Antibody side chains against a bacterial VOC domain-containing protein

An aspartate near the end of a helix places a negative charge where the antibody's heavy chain (HC) and light chain (LC) both reach the target, a bacterial VOC domain-containing protein. All structures and binding effects described here are computed, and none is measured.

Target sequence: MTPHLRIARPVTNLAQSKEMYCLGLGLKELGEFSEHDGFSGVMLGLEDASWHLEFTVCHRHPVEPAATADDLLVLYYPDKNQWQKTCQQMLDAGFLTINSFNPYWDVAGRTFIDNDGYRIVLQNRAWPPA

Starting antibody Fv: VH: EVQLVQSGAEVKKPGSSVKVSCKASGGTSKPYLVSWVRQAPGQGLEWMGVILTSIGAANYAQKFQGRVTITADESTSTAYMELSSLRSEDTAVYYCARREPTIPGYDSWGQGTLVTVSS VL: NFMLTQPHSVSESPGKTVTISCTRSSGDDELANLQWYQQRPGSAPTTVIYEDDKRPSGVPDRFSGSIDSSSNSASLTISGLKTEDEADYYCQSYDLDSKEEVFGGGTKLTVL

In silico complex, binder last:
Amino acid sequence: MTPHLRIARPVTNLAQSKEMYCLGLGLKELGEFSEHDGFSGVMLGLEDASWHLEFTVCHRHPVEPAATADDLLVLYYPDKNQWQKTCQQMLDAGFLTINSFNPYWDVAGRTFIDNDGYRIVLQNRAWPPA
Amino acid sequence: EVQLVQSGAEVKKPGSSVKVSCKASGGTSKPYLVSWVRQAPGQGLEWMGVILTSIGAANYAQKFQGRVTITADESTSTAYMELSSLRSEDTAVYYCARREPTIPGYDSWGQGTLVTVSS
Amino acid sequence: NFMLTQPHSVSESPGKTVTISCTRSSGDDELANLQWYQQRPGSAPTTVIYEDDKRPSGVPDRFSGSIDSSSNSASLTISGLKTEDEADYYCQSYDLDSKEEVFGGGTKLTVL
């Protein structure tokens, strides 16, 4: 039995982060909630994936995102054409490309940083290795 | 409706540095991307680099790597571009330009800052 | 690294249609994420097309953009030309390998 993964992250602007990740990664809204015990959030994912992202805001005590330069979300795209298309979508969505903290990720991938400093690597390789 | 106001024109000697400011006013967009683009007299537009102002992450054109530094001060809504080791070919109008994170085109441009490098 | 090549100048009469081309110099990568800027003499540039074919608010629909994958080129088309359209026009795209924005050389549009 394989668990489903949720990655939860505080953000400064729910609508902006939702739009960026939906446009950039092609994610869909899976659900949302407003002012539930002082929090609002949105869940973004893909229909067939065993993972999704959750972005939240705490209204009473806003949380400052504090990811380090080596905290990564890594997505593998073995098909080069899909990888290139997704990289362009990330740029269109307002992500900035940066040099990776670990240069390993610049060999076959590109590192993107969002409006809150969260880093996403799009890696042009298969997982697991063949 | 963001307006970008840049610092005034400067005359510099070769080998010196210049720091141009770009202050944003109006609008409610945060975070945002600010690029620096220059235009030598009678020439086209040349990209120098970009900063994501909310976190201070910057990326530079290879041509300017090591000579350019782009910074931002969120408390004053101001971005800065500093170019060092100035040469006569650095004479240009320097523009800042801003885009919203989810709109790839620049939605605001500064008025431009003329930097003249002469001996 | 790639270059974006534009014609140096184009001209056309008021009321007519003009097309300005922008061609990517490099091999197999598709031209995408393309912007067009208008710069009138003595002024800062302004955006007229972003994301290949989208117009910012306030840009009239007589400005249109398109991509031609077979020739790895983009086009800015201006219909119903007006004398105020006389300007320099720049295309711009992004180079994933160098992580840089790339501008075309610019096209001077003259409205005769």

Numbering is sequential along each chain, and residues without HC or LC belong to the target. The aspartate is Asp92, on a helix that also presents Gln84, Cys87, Gln88 and Leu91. A loop through Gly94 and Thr97 follows, and a second helix contributes Gln16, Glu19 and Met20. Each candidate is compared with the baseline, the best design so far, which is initially the starting Fv.

1. LC Tyr94Asp with LC Asp97Phe underperforms in silico. LC Asp94 still touches Leu91 but lacks the tyrosine's hydrogen bond to Thr97, and phenylalanine gives up the salt bridge to Arg110. Either loss could explain the result, and neither substitution is kept.

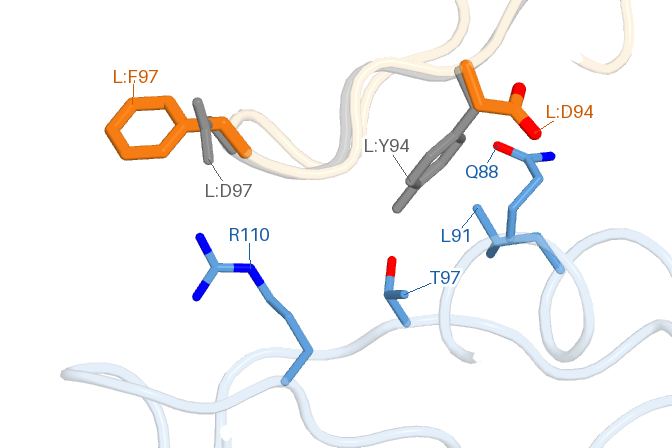
LC Tyr94Asp and LC Asp97Phe near Leu91, Thr97 and Arg110, with old side chains gray, new ones orange and target residues blue. The close-ups each come from a single predicted structure, whose polar contacts are dashed; the text follows the consensus of the predictions, so the two can differ.

2. HC Thr102Arg is predicted to be helpful and enters the baseline. Threonine rests against Glu19, whereas arginine only grazes it, so the local contact does not explain the gain. The benefit may arise elsewhere: HC Leu52 meets target Leu96, LC Asp29 pairs with Lys80, and LC Asn33 settles against Gln88.

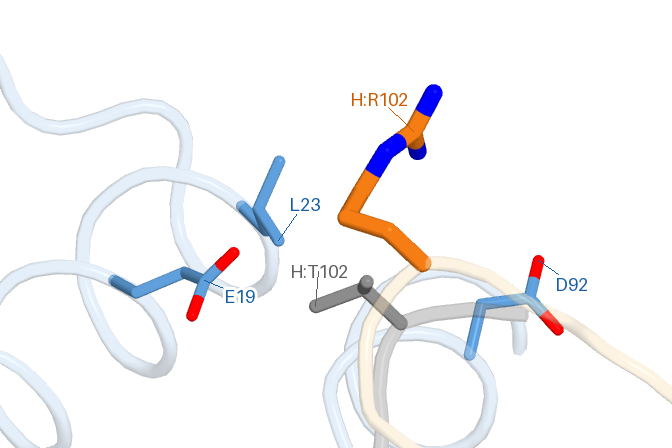
HC Thr102Arg beside Glu19, Leu23 and Asp92, with the old binder laid onto the new pose.

3. Combining HC Arg99His, HC Pro104Arg and LC Asn33Tyr is predicted to be harmful. HC Arg104 gains a salt bridge to Asp92, and LC Tyr33 preserves a hydrogen bond to it. However, HC His99 loses the arginine's faint contacts, and HC Asn59 releases the Thr97 backbone. An added charge pair does not guarantee a better design.

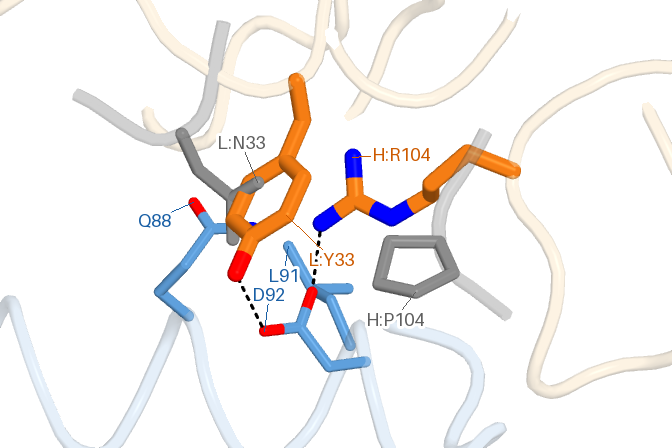
LC Asn33Tyr and HC Pro104Arg around Gln88, Leu91 and Asp92.

4. The candidate with HC Pro101Met, LC Asp29Lys and LC Leu96Ile underperforms severely in silico. The pose shifts, and methionine lies against Asp114 and Asn115, whereas proline touches Ala93. The charge reversal removes the Lys80 salt bridge, and isoleucine lacks leucine's contact with Trp83. Their separate costs are unknown.

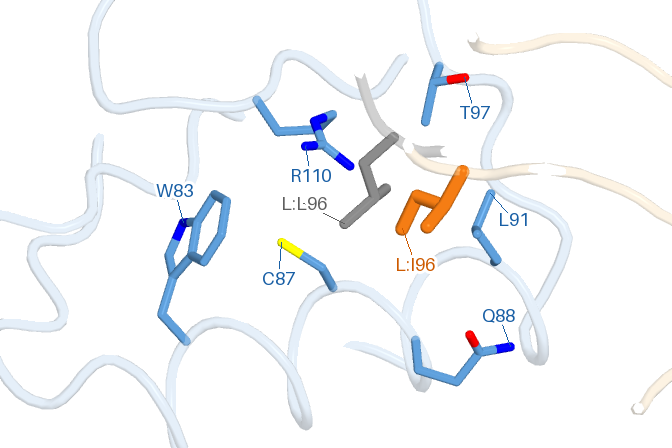
LC Leu96Ile among Trp83, Cys87, Leu91 and Arg110.

5. HC Pro101Leu alone is predicted to be very harmful. Proline sits against Ala93, but the leucine variant cannot be placed reliably on the target. Since proline restricts its backbone, its removal may unsettle this version of CDR-H3.

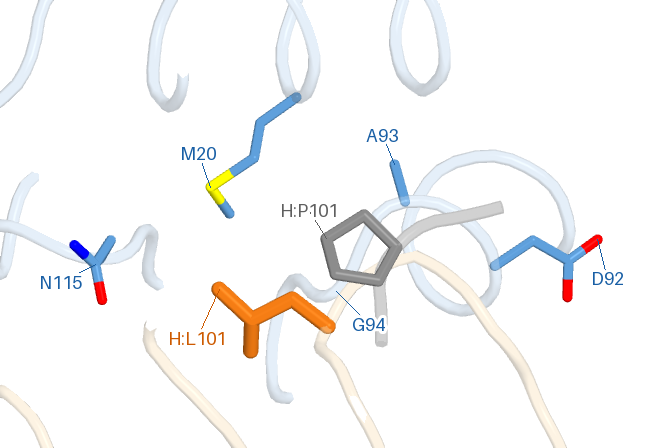
HC Pro101Leu near Met20, Ala93 and Gly94.

6. LC Asn33Thr, in CDR-L1, underperforms in silico. Asparagine lies against Gln88 and hydrogen-bonds to Asp92, while threonine merely brushes Gln88 in a shifted pose. Its shorter polar reach may be insufficient in this setting.

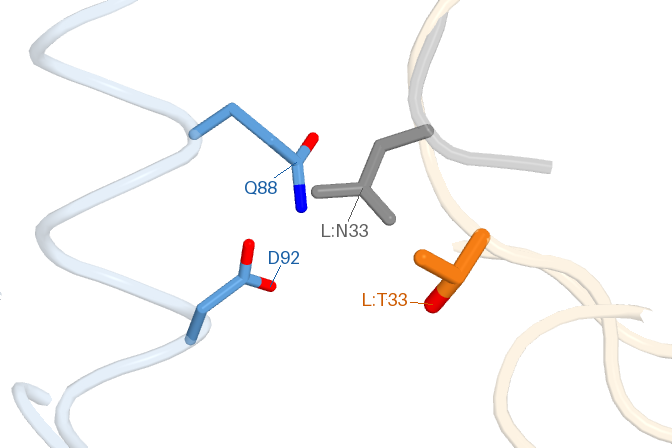
LC Asn33Thr beside Gln88 and Asp92.

7. Pairing HC Pro101Leu with LC Leu34Val is predicted to be strongly harmful. Again no trustworthy pose emerges. LC Leu34 has no lasting target contact, and shrinking it does not rescue the HC substitution.

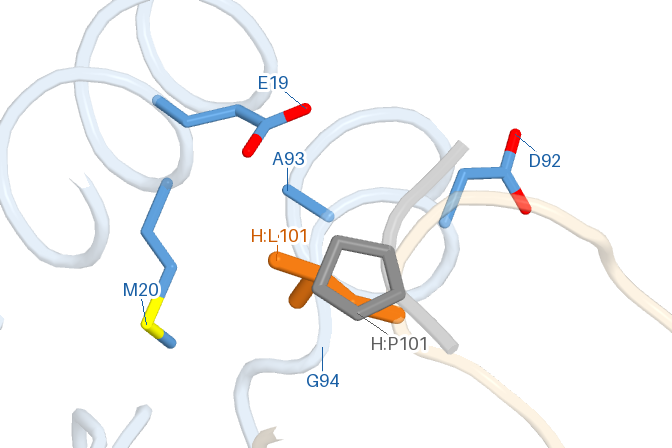
HC Pro101Leu near Glu19, Met20, Ala93 and Gly94.

8. HC Ala57Val with LC Leu34Val outperforms the baseline in silico, and both are carried forward. In CDR-H2, valine packs against target Leu96, which alanine scarcely reaches, while LC Val34 makes no steady contact. Elsewhere, HC Tyr32 meets Gln16 and LC Asn33 hydrogen-bonds to Gln88. Fuller hydrophobic packing is a plausible cause, although neither substitution is tested alone.

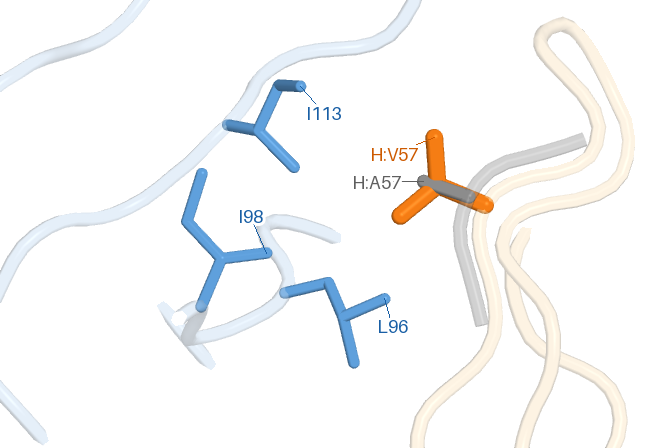
HC Ala57Val near target Leu96, Ile98 and Ile113.

9. On this baseline, LC Asn33Thr is predicted to be harmful. Asparagine's packing and hydrogen bond with Gln88 disappear, threonine finds no stable partner, and the pose moves. Limited reach is again a reasonable inference.

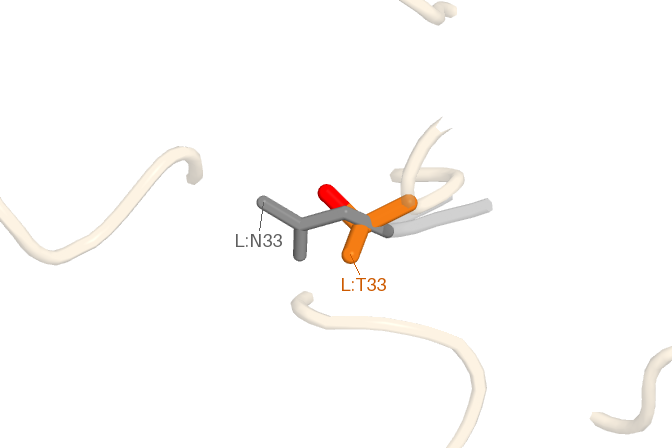
LC Asn33Thr with the old binder laid onto the new pose and no target residue close enough to draw.

10. Together, HC Pro101Leu and LC Asn33Thr underperform by a wide margin in silico. Leucine reaches Met20 and Gly94, and threonine retains a hydrogen bond to Gln88. The cost may lie in the lost salt bridge between HC Arg99 and Asp92 and the lost bond from HC Asn59 to the Thr97 backbone.

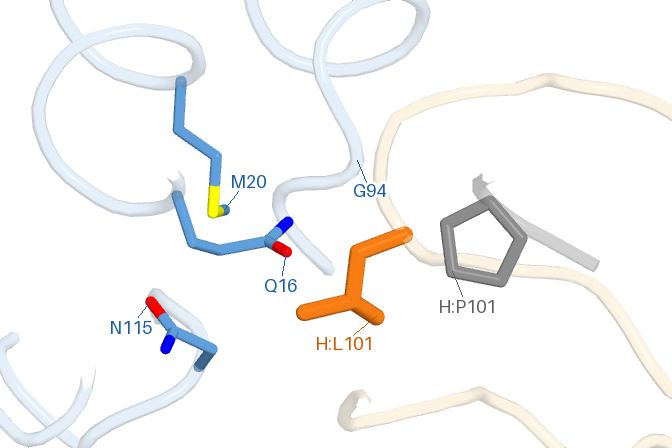
HC Pro101Leu near Gln16, Met20 and Gly94, with the old binder laid onto the new pose.

11. HC Pro101Leu by itself is predicted to be very harmful on this baseline too. Proline only skims Leu23 and Asp92, whereas leucine contacts Gln16, Met20, Ala93 and Gly94. Meanwhile HC Tyr32 leaves Gln16, HC Leu33 leaves target Leu96, and HC Asn59 releases Thr97. The local packing seems to come at the expense of the other HC loops.

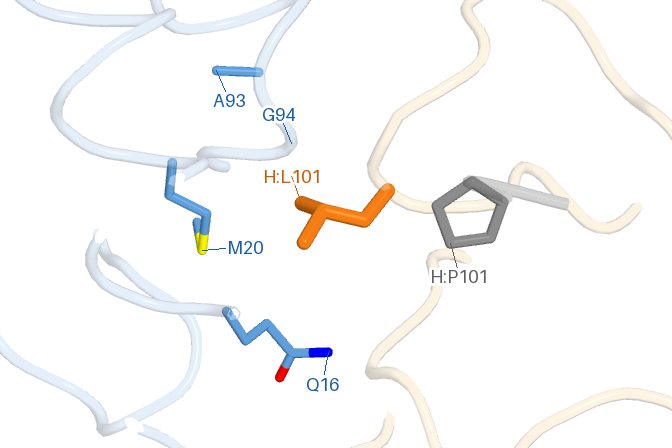
HC Pro101Leu among Gln16, Met20, Ala93 and Gly94, with the old binder superimposed.

12. LC Leu96Tyr with LC Lys99Val, both in CDR-L3, greatly underperforms in silico. Tyrosine gains a hydrogen bond to Gln88 but abandons Trp83, and valine cannot replace lysine's hydrogen bond to Asn99. The pose shifts, perhaps to accommodate the ring, though either substitution could be responsible.

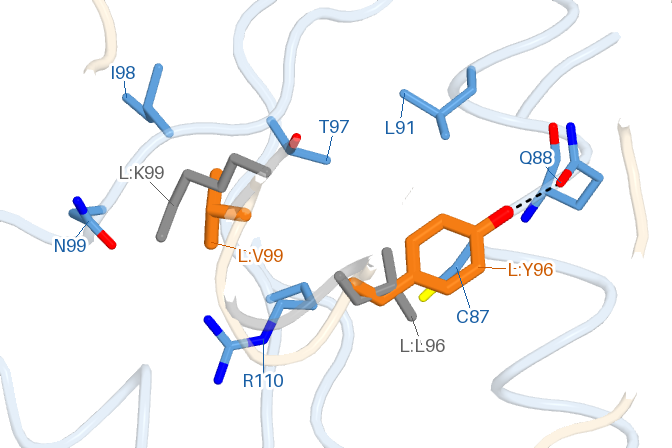
LC Leu96Tyr and LC Lys99Val near Cys87, Gln88, Thr97 and Asn99.

13. The combination of HC Pro101Leu, HC Arg102Thr and LC Asn33Thr outperforms in silico and becomes the baseline. HC Leu101 packs against Gln16, Met20 and Gly94, and its backbone hydrogen-bonds to that of Gly94. HC Thr102 trades arginine's salt bridge with Glu19 for a hydrogen bond and nestles against Met20, Leu23 and Ala93. LC Thr33 bonds to Asp92 instead of Gln88. This design differs from candidate 10 only at HC 102, so threonine makes the difference in this background. Its compact side chain probably lets the loop seat the neighboring leucine.

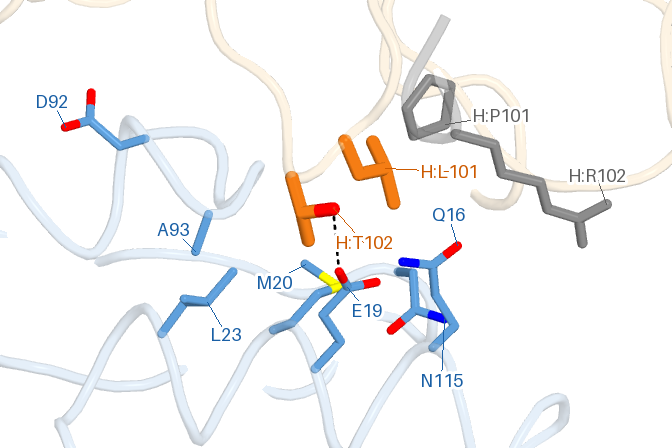
HC Arg102Thr and HC Pro101Leu near Gln16, Glu19, Met20 and Leu23, with the old binder superimposed.

14. LC Ala32Thr is predicted to be harmless but offers no clear gain, so the baseline stands. Both side chains rest against Gln88, and the added hydroxyl finds no hydrogen-bond partner on the target.

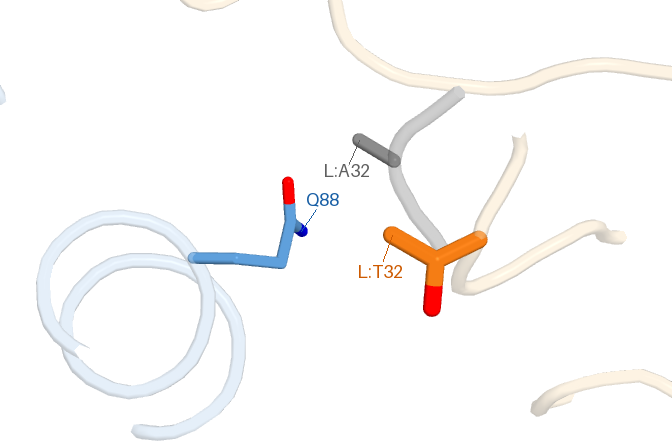
LC Ala32Thr beside Gln88.

15. With HC Leu101Tyr and LC Tyr94Arg, the design underperforms in silico. HC Tyr101 keeps the Gln16 and Met20 contacts and the Gly94 backbone bond. LC Arg94 gains a salt bridge to Asp92 but forfeits the bond to Thr97, and LC hydrogen bonds to Gln84 and Arg110 also vanish. These losses may outweigh the new charge pair.

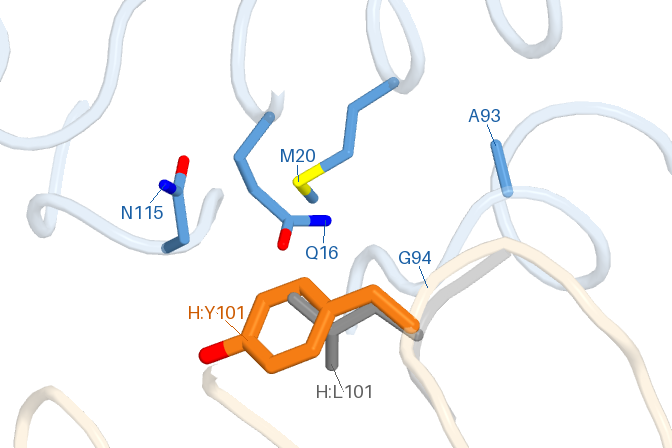
HC Leu101Tyr among Gln16, Met20, Gly94 and Asn115.

16. HC Asp107Ser, LC Ser98Gly and LC Lys99Arg together roughly match the baseline in silico and are not retained. The first two positions have no steady target contact before or after. Arginine keeps lysine's bond to Asn99, adds one to the Ile98 backbone and pairs with Asp106, but repulsion from nearby Arg110 and the lost LC Tyr94 bond to Thr97 may cancel those gains.

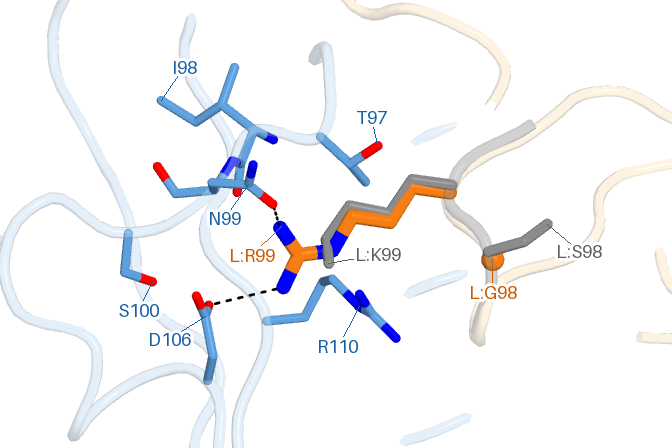
LC Lys99Arg and LC Ser98Gly near Ile98, Asn99, Asp106 and Arg110.

17. LC Ala32Leu is predicted to be harmless, leaving the baseline unchanged. Leucine extends alanine's Gln88 contact to Gln84, while LC Asp29 exchanges its Gln84 hydrogen bond for a Lys80 salt bridge. LC Glu51 also approaches the like-charged Asp92, so gains and costs appear to balance.

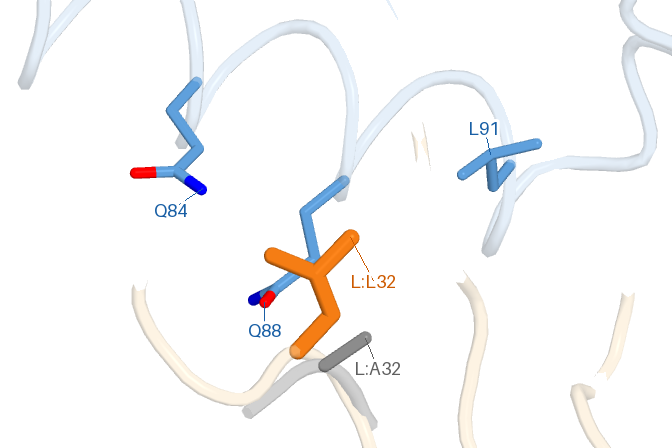
LC Ala32Leu beside Gln84, Gln88 and Leu91.

Candidate 13 is the best overall and far outperforms the starting Fv in silico, with a confidently predicted interface. It carries HC Ala57Val, HC Pro101Leu, LC Asn33Thr and LC Leu34Val, with HC 102 back at threonine.

Final sequence: VH: EVQLVQSGAEVKKPGSSVKVSCKASGGTSKPYLVSWVRQAPGQGLEWMGVILTSIGVANYAQKFQGRVTITADESTSTAYMELSSLRSEDTAVYYCARRELTIPGYDSWGQGTLVTVSS VL: NFMLTQPHSVSESPGKTVTISCTRSSGDDELATVQWYQQRPGSAPTTVIYEDDKRPSGVPDRFSGSIDSSSNSASLTISGLKTEDEADYYCQSYDLDSKEEVFGGGTKLTVL

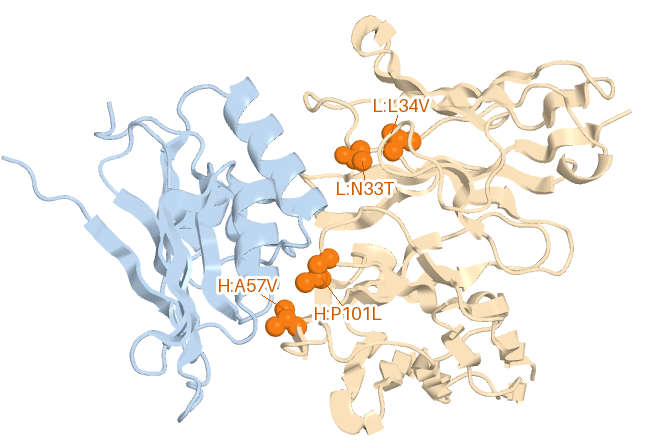
The final complex, with the target pale blue, the binder pale orange and side chains that differ from the start as orange spheres.

The predictions favor a CDR-H3 that pairs hydrophobic HC Leu101 with small, polar HC Thr102 against the Gln16 to Leu23 helix. Around Asp92 they favor hydrogen bonds, from HC Arg99 to the backbone and from a small polar side chain at LC 33, where threonine is favored only alongside that CDR-H3 pair. In CDR-H2, the preferred design has nonpolar HC Ile55 against Ile113 and valine at HC 57.

In CDR-L3, the predictions favor retaining LC Tyr94 for Leu91 and Thr97, LC Leu96 for Trp83 and Cys87, acidic LC Asp97 for Arg110, and a long hydrogen-bond donor at LC 99 for Asn99. LC 32 tolerates extra bulk without benefit. They disfavor replacing HC Pro101 with a bulky residue while HC 102 is arginine, and trading established hydrogen bonds for a new salt bridge to Asp92.